# Redesigning a nanobody against a DUF4176 protein

The target is a bacterial DUF4176 domain-containing protein.

Target sequence: MKFLAIGSIVKLKKGEHLLMITSRLPLYNNEGNIGYFEYLACLYPEGFSEKESFFFNHDDIEEILFEGFESSQENDFQKHIEEVLPSIKYPRLTIL

Starting nanobody, numbered sequentially along the chain: EVQLLESGGGLVQPGGSLRLSCAASGRTSSITIMAWFRQAPGKERELVSEINSDGKINYADSVKGRFTISRDNSKNTLYLQMNSLKPEDTAVYYCNARVFTDSALIVYWGQGTLVTVSS

Predicted starting complex, target first:
């Protein structure tokens, strides 16, 4: 599965706001049960805030408005994700 | 969007009590879980207590029997009653709210309120 690059701008299903992706495979501690979401994002155009964070998965995205910078470093990161994802010890968390 | 504002921190002697408040504003009806976290100097932020929308409450072992979380829905305010305070309870206390929408988990934090337990 190819992940969106950081800086990508998306709109979620039934979402009211645009979001900018800031991380791939963030961990989240759900009452002691550690899992991961595929993306962490902030509001676009407001940017990063320590007070508000959005966690979601690729299937939660309705529209991709802009794809972030695709460098050789990004391509290498994507390859690394593909290599490690099958062996991640934490479950993927879902919204539904 | 949800905004959280903590209050009630201060200096207290060991064995004393404080009551923290967290006023929530904005789209507060969407909040699924409210919680208190704390962060002592040089340590990671840790869960103190939480209450979900159906009223289920959890406490960290270190505070059970001494701290009581409660929520006043008419005022959109979360409380933490802290009794029998110990120097180990010294920390910045943060209010936290979690919103599960149809498509995202949204996590909100307040600015924190300092509690110092010292003679």
């Amino acid at each position: 599965m190819k992940f969106l690059a950081i800086g990508s701008i998306v709109k979620l299903k039934k979402g009211e706001h645009l979001l900018m992706i800031t991380s791939r495979l963030p961990l989240y501690n759900n009452e002691g049960n550690i899992g991961y979401f595929e993306y962490l994002a902030c509001l676009y155009p407001e940017g990063f805030s320590e007070k508000e964070s959005f966690f979601f998965n690729h299937d939660d995205i309705e529209e991709i408005l802009f794809e972030g910078f695709e460098s050789s470093q990004e391509n290498d990161f994507q390859k690394h994700i593909e290599e490690v994802l099958p062996s991640i010890k934490y479950p993927r968390l879902t919204i539904l | 969007e949800v905004q959280l504002l903590e209050s009630g921190g201060g200096l207290v002697q060991p064995g004393g009590s404080l009551r923290l408040s967290c006023a929530a504003s904005g789209r507060t009806s969407s909040i699924t879980i409210m919680a208190w976290f704390r962060q002592a100097p040089g340590k990671e932020r840790e869960l103190v207590s939480e209450i979900n929308s159906d009223g289920k409450i959890n406490y960290a072992d270190s505070v059970k029997g001494r701290f009581t979380i409660s929520r006043d829905n008419s005022k959109n305010t979360l409380y933490l009653q802290m009794n029998s305070l110990k120097p180990e309870d010294t920390a910045v206390y943060y209010c936290n709210a979690r919103v599960f929408t149809d498509s995202a988990l949204i996590v909100y934090w307040g600015q924190g309120t300092l509690v110092t337990v010292s003679s």

All structures and outcomes here are inferred from computational predictions, not measured.

## Design 1

Two replacements alter the binder's third complementarity-determining region (CDR3): leucine 105 to serine and isoleucine 106 to phenylalanine. Leu105 rests against target Tyr28, Phe37 and Phe55 and forms a backbone hydrogen bond with Phe55. Ile106 lies against target Phe54.

The pair severely underperforms in silico, so the starting nanobody remains the working design. No reliable complex is predicted. Serine is probably too small and polar for the aromatic patch, although the bulkier phenylalanine may also contribute.

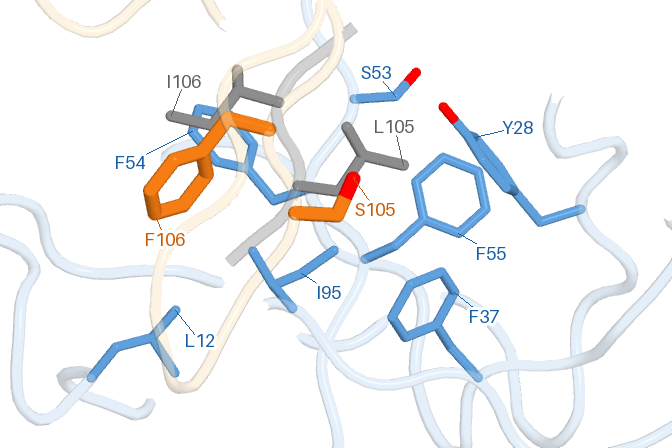
Leucine 105 to serine and isoleucine 106 to phenylalanine near target Tyr28, Phe37, Phe54 and Phe55, with old side chains gray, new ones orange and target residues blue. In every panel, a dashed line is a polar contact in that particular model; only those that persist from model to model count as bonds in the text.

## Design 2

This design changes serine 103 to arginine and tyrosine 108 to arginine. Ser103 touches target Leu12 and hydrogen-bonds to the backbone of Lys13, while Tyr108 contacts and hydrogen-bonds to target Glu52.

The predicted effect is strongly negative, and both are discarded. The binder cannot be placed with confidence. A long arginine may not fit where serine sat, or the tyrosine ring may be missed.

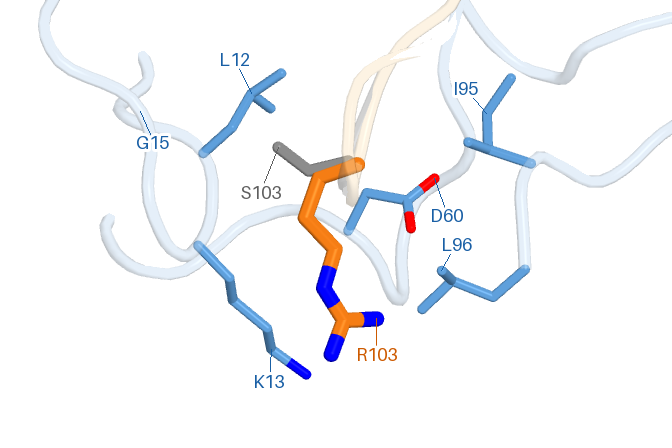
Serine 103 to arginine beside target Leu12, Lys13 and Asp60.

## Design 3

The only replacement is aspartate 102 to glutamate in CDR3. Asp102 lies against target Lys14 and forms a salt bridge with it.

This variant outperforms the working design in silico, and Glu102 is carried forward. It makes the same kinds of contact with Lys14, so the contacts alone do not explain the gain. Its extra methylene group may let the charges meet with less strain.

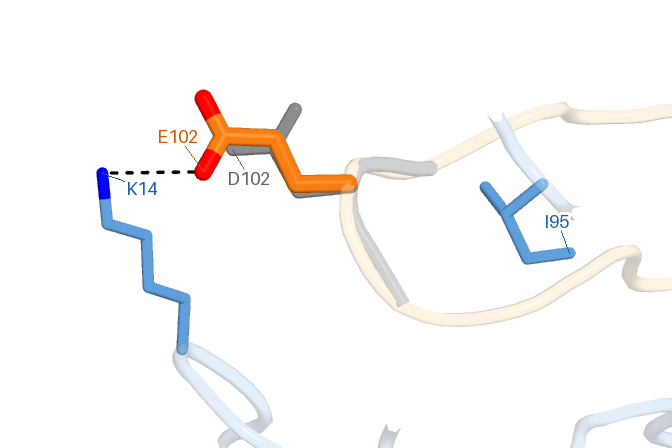
Aspartate 102 to glutamate, with target Lys14 and Ile95.

## Design 4

Four CDR3 replacements come together: glutamate 102 to glutamine, alanine 104 to threonine, leucine 105 to serine and tyrosine 108 to glutamate. Glu102 pairs with target Lys14, and Ala104 grazes target Leu12, Phe55, Phe56 and Ile95. Leu105 covers the aromatic patch, and Tyr108 meets target Glu52.

In silico, the combination underperforms by a wide margin and is dropped. Its position on the target is uncertain. Plausible causes include a lost salt bridge, crowding at 104, lost hydrophobic contact at 105 and repulsion from Glu52, but they cannot be separated.

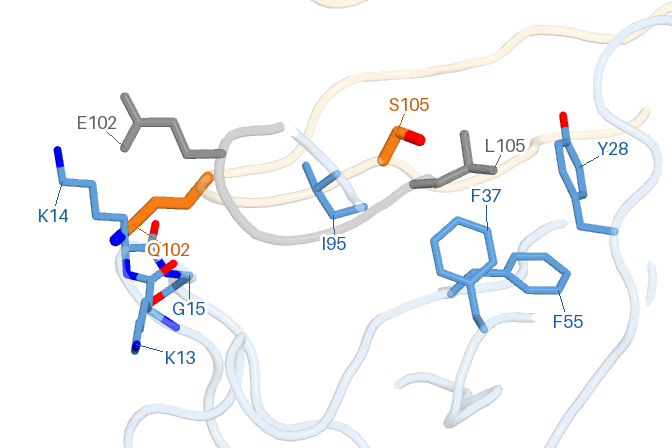
Glutamate 102 to glutamine and leucine 105 to serine, overlaid on the earlier design's pose near target Lys14, Tyr28, Phe37 and Phe55.

## Design 5

Next come serine 103 to alanine and leucine 105 to glycine. Ser103 hydrogen-bonds to the target's Lys13 backbone, and Leu105 sits among target Tyr28, Phe37 and Phe55.

A large negative effect is predicted, and neither is kept. No dependable arrangement of the proteins emerges. Alanine lacks the serine hydroxyl, while glycine removes a hydrophobic side chain and loosens the backbone. Either change could unsettle the interface.

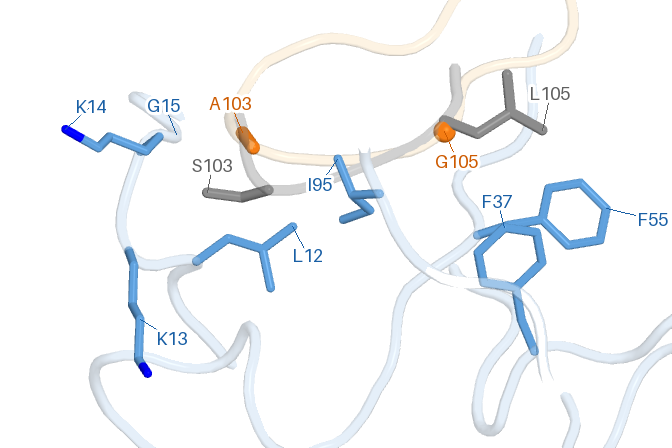
Serine 103 to alanine and leucine 105 to glycine, with target Leu12, Lys13, Phe37 and Phe55.

## Design 6

Here the replacements are alanine 104 to valine and isoleucine 106 to tryptophan. Ala104 lightly contacts target Leu12, Phe55, Phe56 and Ile95, and Ile106 leans on target Phe54.

The design underperforms heavily in silico and is set aside. Without a trustworthy model of the complex, the cause is uncertain. Both side chains stay hydrophobic but grow, which suggests a problem of fit at one or both sites.

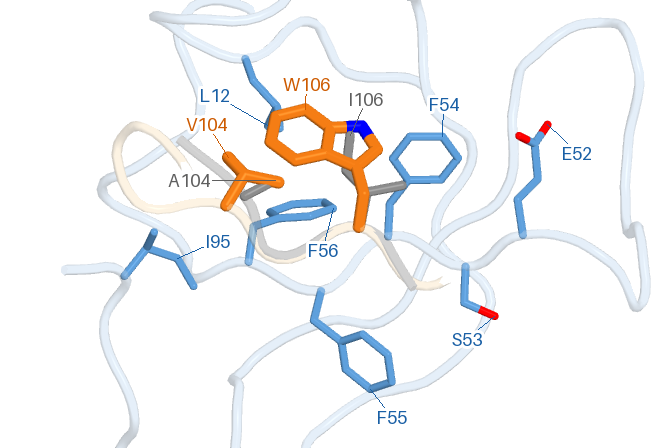
Alanine 104 to valine and isoleucine 106 to tryptophan near target Leu12, Phe54, Phe56 and Ile95.

## Design 7

This design spans all three binding loops: threonine 32 to asparagine and methionine 34 to threonine in CDR1, aspartate 54 to glycine in CDR2, and phenylalanine 100 to tryptophan in CDR3. None of the old residues touches the target consistently.

The predicted effect is positive, and all four enter the working design. Trp100 now lies against target Phe37 and Ile95, while the other three still make no steady contact. Elsewhere, binder Glu50 stops resting on target Glu31, and Tyr108 loses its hydrogen bond to target Glu52. The larger indole ring plausibly extends the hydrophobic interface, but it is not tested alone and cannot be given the credit.

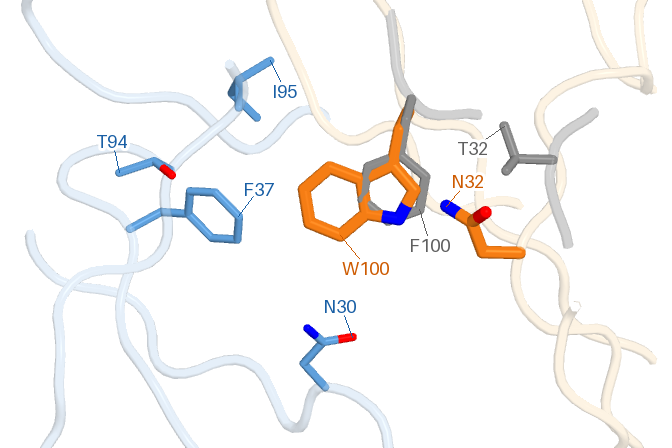
Phenylalanine 100 to tryptophan and threonine 32 to asparagine, with target Asn30, Phe37, Thr94 and Ile95.

## Design 8

Within CDR3, arginine 98 to serine is paired with valine 107 to leucine. In the working design, Arg98 lies along target Tyr28 and hydrogen-bonds to it. Val107 touches target Phe55 and shares a backbone hydrogen bond with Ser53.

The result is a strongly negative predicted effect, so Arg98 and Val107 stay. Ser98 has no stable target contact. Leu107 keeps valine's contacts and also reaches Tyr28, and binder Trp109 gains contact with target Glu50. Losing the arginine's hold on Tyr28 seems the likelier cause, though the pair does not isolate it.

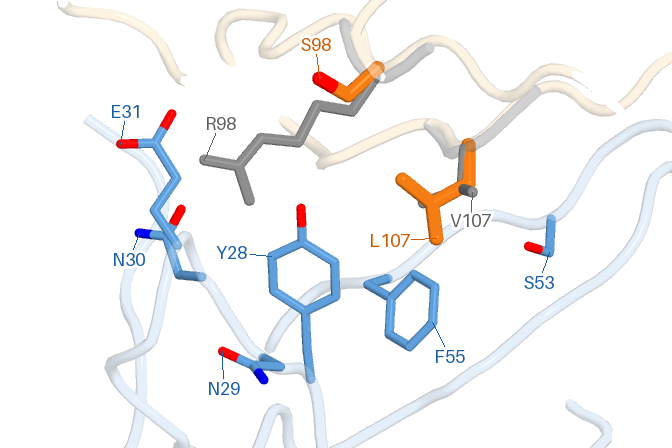
Valine 107 to leucine and arginine 98 to serine near target Tyr28, Ser53 and Phe55.

## Design 9

Valine 107 to tyrosine is made alone, at the residue that touches target Phe55 and pairs with the Ser53 backbone.

Tyrosine greatly underperforms valine in silico and is rejected. The prediction gives no credible binding geometry. Backbone pairing probably fixes the direction of this side chain, leaving too little room for a long, rigid phenol group.

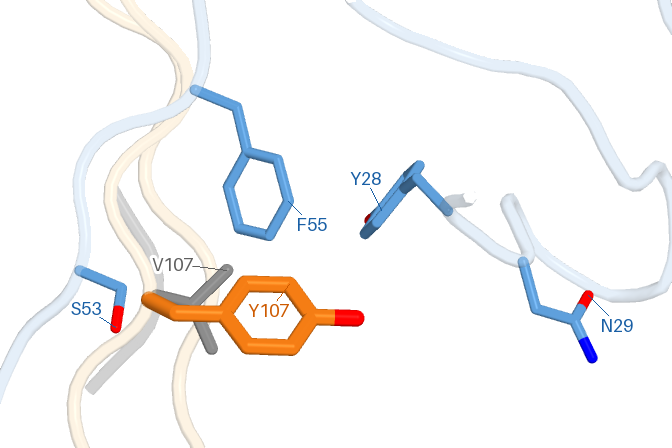
Valine 107 to tyrosine, with target Tyr28, Asn29, Ser53 and Phe55.

## Design 10

Leucine 105 to aspartate changes the side chain that nestles against target Tyr28, Phe37 and Phe55.

Its predicted effect is sharply negative, and Leu105 is retained. The binder has no well-defined placement. Burying a carboxylate among aromatic rings would strip away its water without supplying a partner charge. This single replacement supports the inference from designs 1, 4 and 5 that the site needs a hydrophobic side chain.

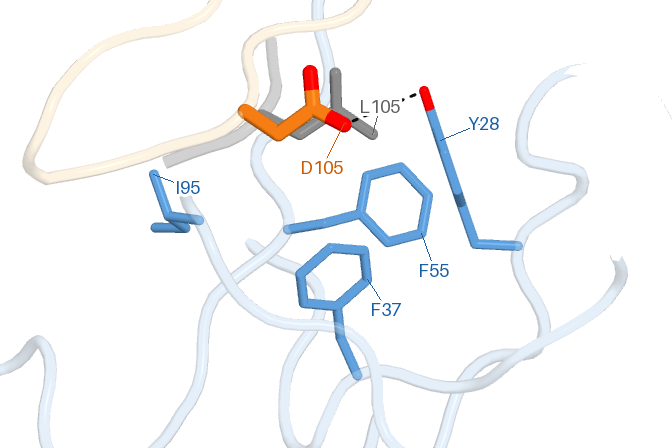
Leucine 105 to aspartate among target Tyr28, Phe37, Phe55 and Ile95.

## Design 11

The replacements are isoleucine 57 to alanine, arginine 98 to glutamate, glutamate 102 to tyrosine and valine 107 to alanine. Ile57, in CDR2, has no persistent target contact. The side chains of Arg98, Glu102 and Val107 engage target Tyr28, Lys14 and Phe55, respectively.

The working design far outperforms this variant in silico and is left unchanged. The new complex is too uncertain to interpret. Charge reversal at 98, loss of the salt bridge at 102 and reduced packing at 107 could each contribute.

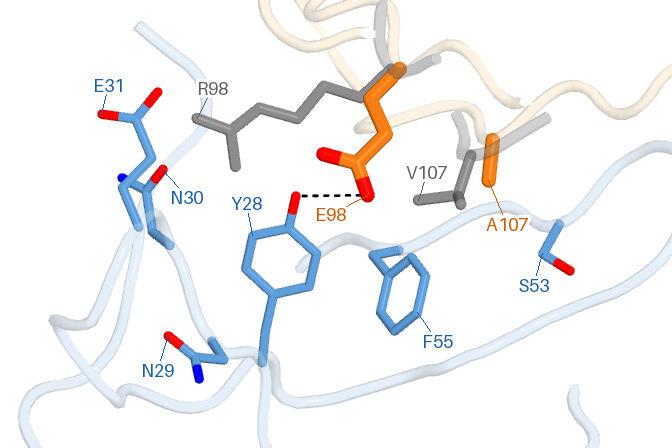
Valine 107 to alanine and arginine 98 to glutamate near target Tyr28, Glu31, Ser53 and Phe55.

## Design 12

Leucine 105 to phenylalanine accompanies isoleucine 106 to serine. Leu105 occupies the aromatic patch around target Phe55, and Ile106 covers target Phe54.

Together they have a large negative predicted effect, and neither is adopted. No convincing docked structure results. Phenylalanine is hydrophobic but may be the wrong shape for the patch, while serine would offer Phe54 little nonpolar surface.

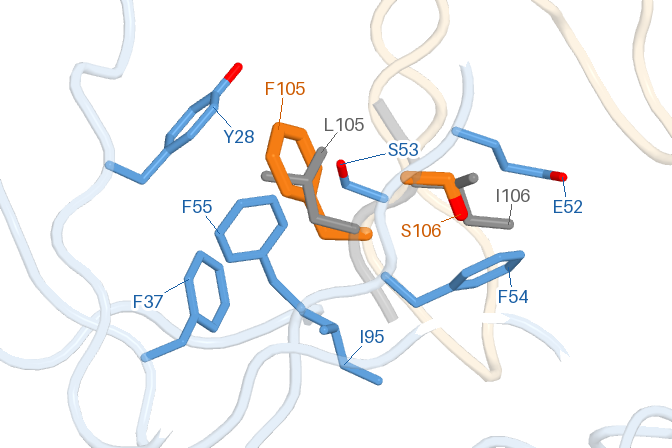
Leucine 105 to phenylalanine and isoleucine 106 to serine, with target Tyr28, Phe37, Phe54 and Phe55.

## Design 13

The single replacement is valine 107 to threonine. Valine presents its side chain to target Phe55 and its backbone to Ser53.

Threonine underperforms in silico, so valine stays. Thr107 preserves both contacts, and binder Tyr108 regains its hydrogen bond to target Glu52. Because threonine has nearly the shape of valine, the likely cost is a polar hydroxyl where a methyl group sat near an aromatic ring.

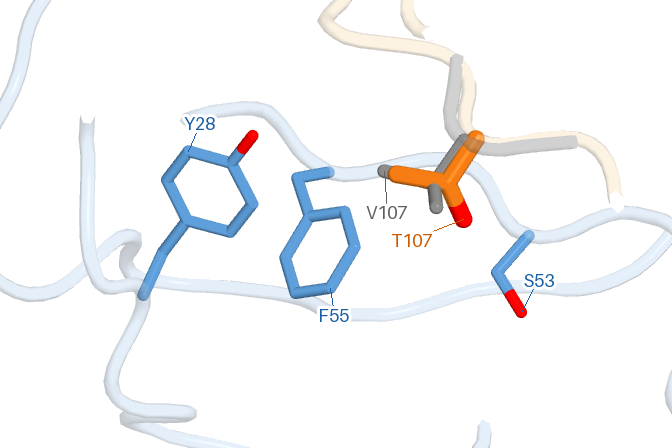
Valine 107 to threonine beside target Tyr28, Ser53 and Phe55.

## Design 14

This design combines asparagine 52 to histidine in CDR2 with glutamate 102 to glutamine, valine 107 to leucine and tyrosine 108 to glutamine. Binder Asn52 touches target Glu31, Glu102 pairs with target Lys14, Val107 meets target Ser53 and Phe55, and Tyr108 rests on target Glu52.

The predicted effect is roughly neutral, and the working design is unchanged. His52 still touches Glu31, Gln102 contacts Lys14 without a salt bridge, and Gln108 hydrogen-bonds to Glu52. Leu107 adds target Tyr28 to valine's contacts. Binder Ile106 and Trp109 also gain packing against target Glu52 and Lys51, respectively.

These gains may offset the lost salt bridge. Leucine is tolerated at 107 in this setting, which strengthens the suspicion that design 8 suffers from losing Arg98.

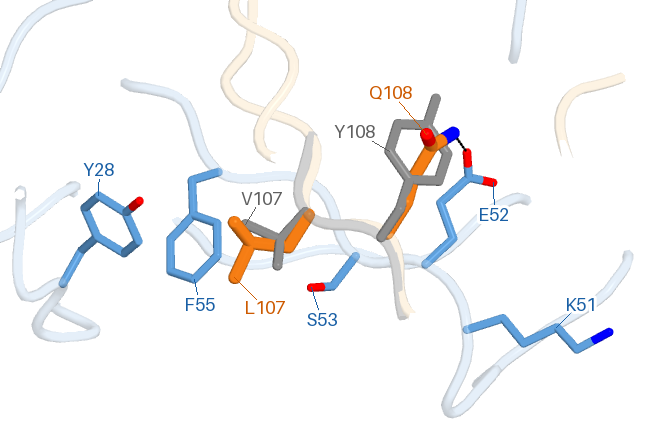
Valine 107 to leucine and tyrosine 108 to glutamine near target Tyr28, Glu52, Ser53 and Phe55.

## Design 15

Alanine 104 to proline alters a residue that only brushes target Leu12, Phe55, Phe56 and Ile95.

In silico, proline underperforms drastically, and alanine is kept. The binder's location can no longer be predicted reliably. Proline restricts the backbone and adds bulk, so it may disturb the pairing of neighboring Leu105 with the target. Light contact evidently does not mean that a position is free to vary.

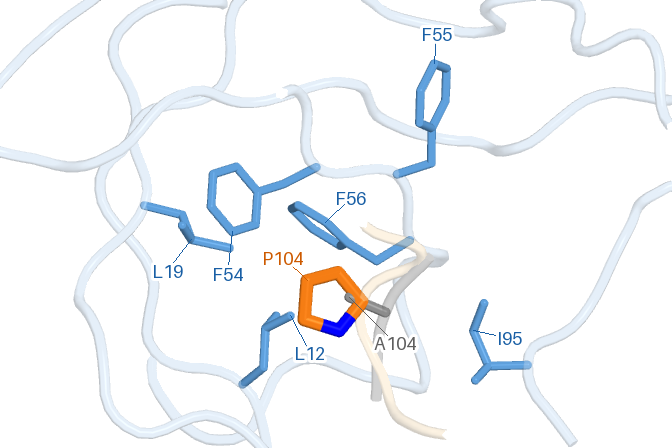
Alanine 104 to proline, with target Leu12, Phe55, Phe56 and Ile95.

## Design 16

Threonine 34 to methionine restores the starting CDR1 residue, and asparagine 58 to arginine changes CDR2. Neither Thr34 nor Asn58 is in regular contact with the target.

The pair outperforms the working design in silico, and both are kept. Arg58 reaches target Glu31, while Met34 makes no steady contact. A long, positive side chain plausibly suits this acidic loop residue, although the modelled contact is packing rather than a salt bridge. Met34 could also help by supporting the nanobody's fold.

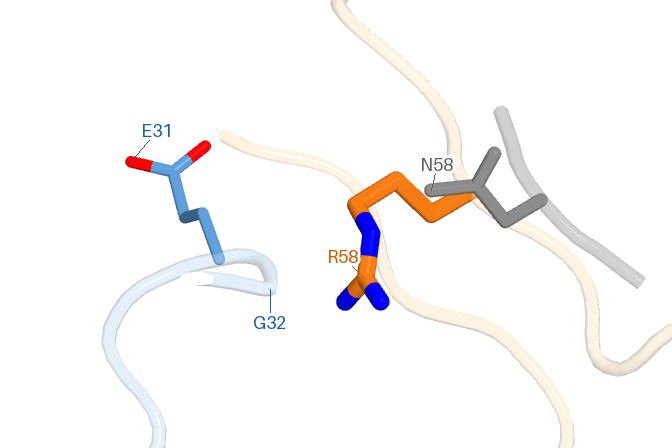
Asparagine 58 to arginine beside target Glu31 and Gly32.

## The resulting nanobody

Design 16 is the best overall and far outperforms the starting nanobody in silico. It carries threonine 32 to asparagine, aspartate 54 to glycine, asparagine 58 to arginine, phenylalanine 100 to tryptophan and aspartate 102 to glutamate. Its interface is confidently predicted, but whether it binds is unknown.

Final sequence: EVQLLESGGGLVQPGGSLRLSCAASGRTSSINIMAWFRQAPGKERELVSEINSGGKIRYADSVKGRFTISRDNSKNTLYLQMNSLKPEDTAVYYCNARVWTESALIVYWGQGTLVTVSS

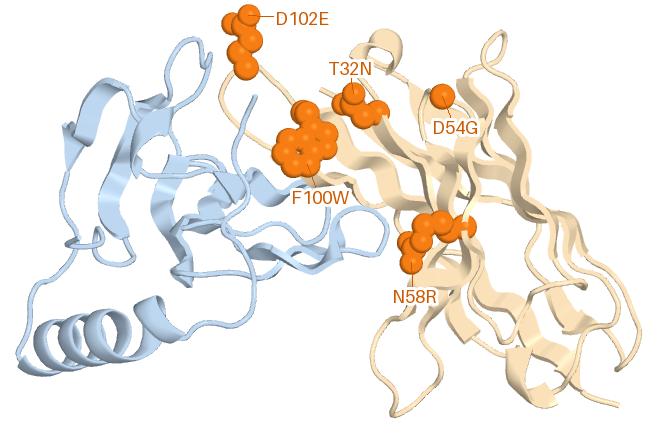
The whole final complex, with the target pale blue, the binder pale orange and side chains that differ from the start as orange spheres.

## What the predictions favor

The predictions favor a CDR3 that runs alongside a target strand, with the backbones of binder Leu105, Val107 and framework Trp109 hydrogen-bonded to target Phe55, Ser53 and Lys51. Moderately sized aliphatic side chains suit the aromatic surface there: leucine at 105, valine or possibly leucine at 107, and isoleucine at 106, although 106 is never varied alone. Just before them, the small Ser103 and Ala104 are best left in place.

Around this core, the favored designs set Arg98 against target Tyr28, Trp100 against target Tyr28, Phe37 and Ile95, and Arg58 against target Glu31. The evidence for these three comes from combined replacements. Opposite target Lys14, glutamate is preferred to aspartate at 102, though glutamine is tolerated in one combination.

The clearest choices to avoid are proline at 104, aspartate at 105, and tyrosine or, less severely, threonine at 107. Every design that removes Leu105 or Arg98 also fares far worse. The predicted gains all come from designs that leave residues 103 to 109 intact and adjust the positions around them.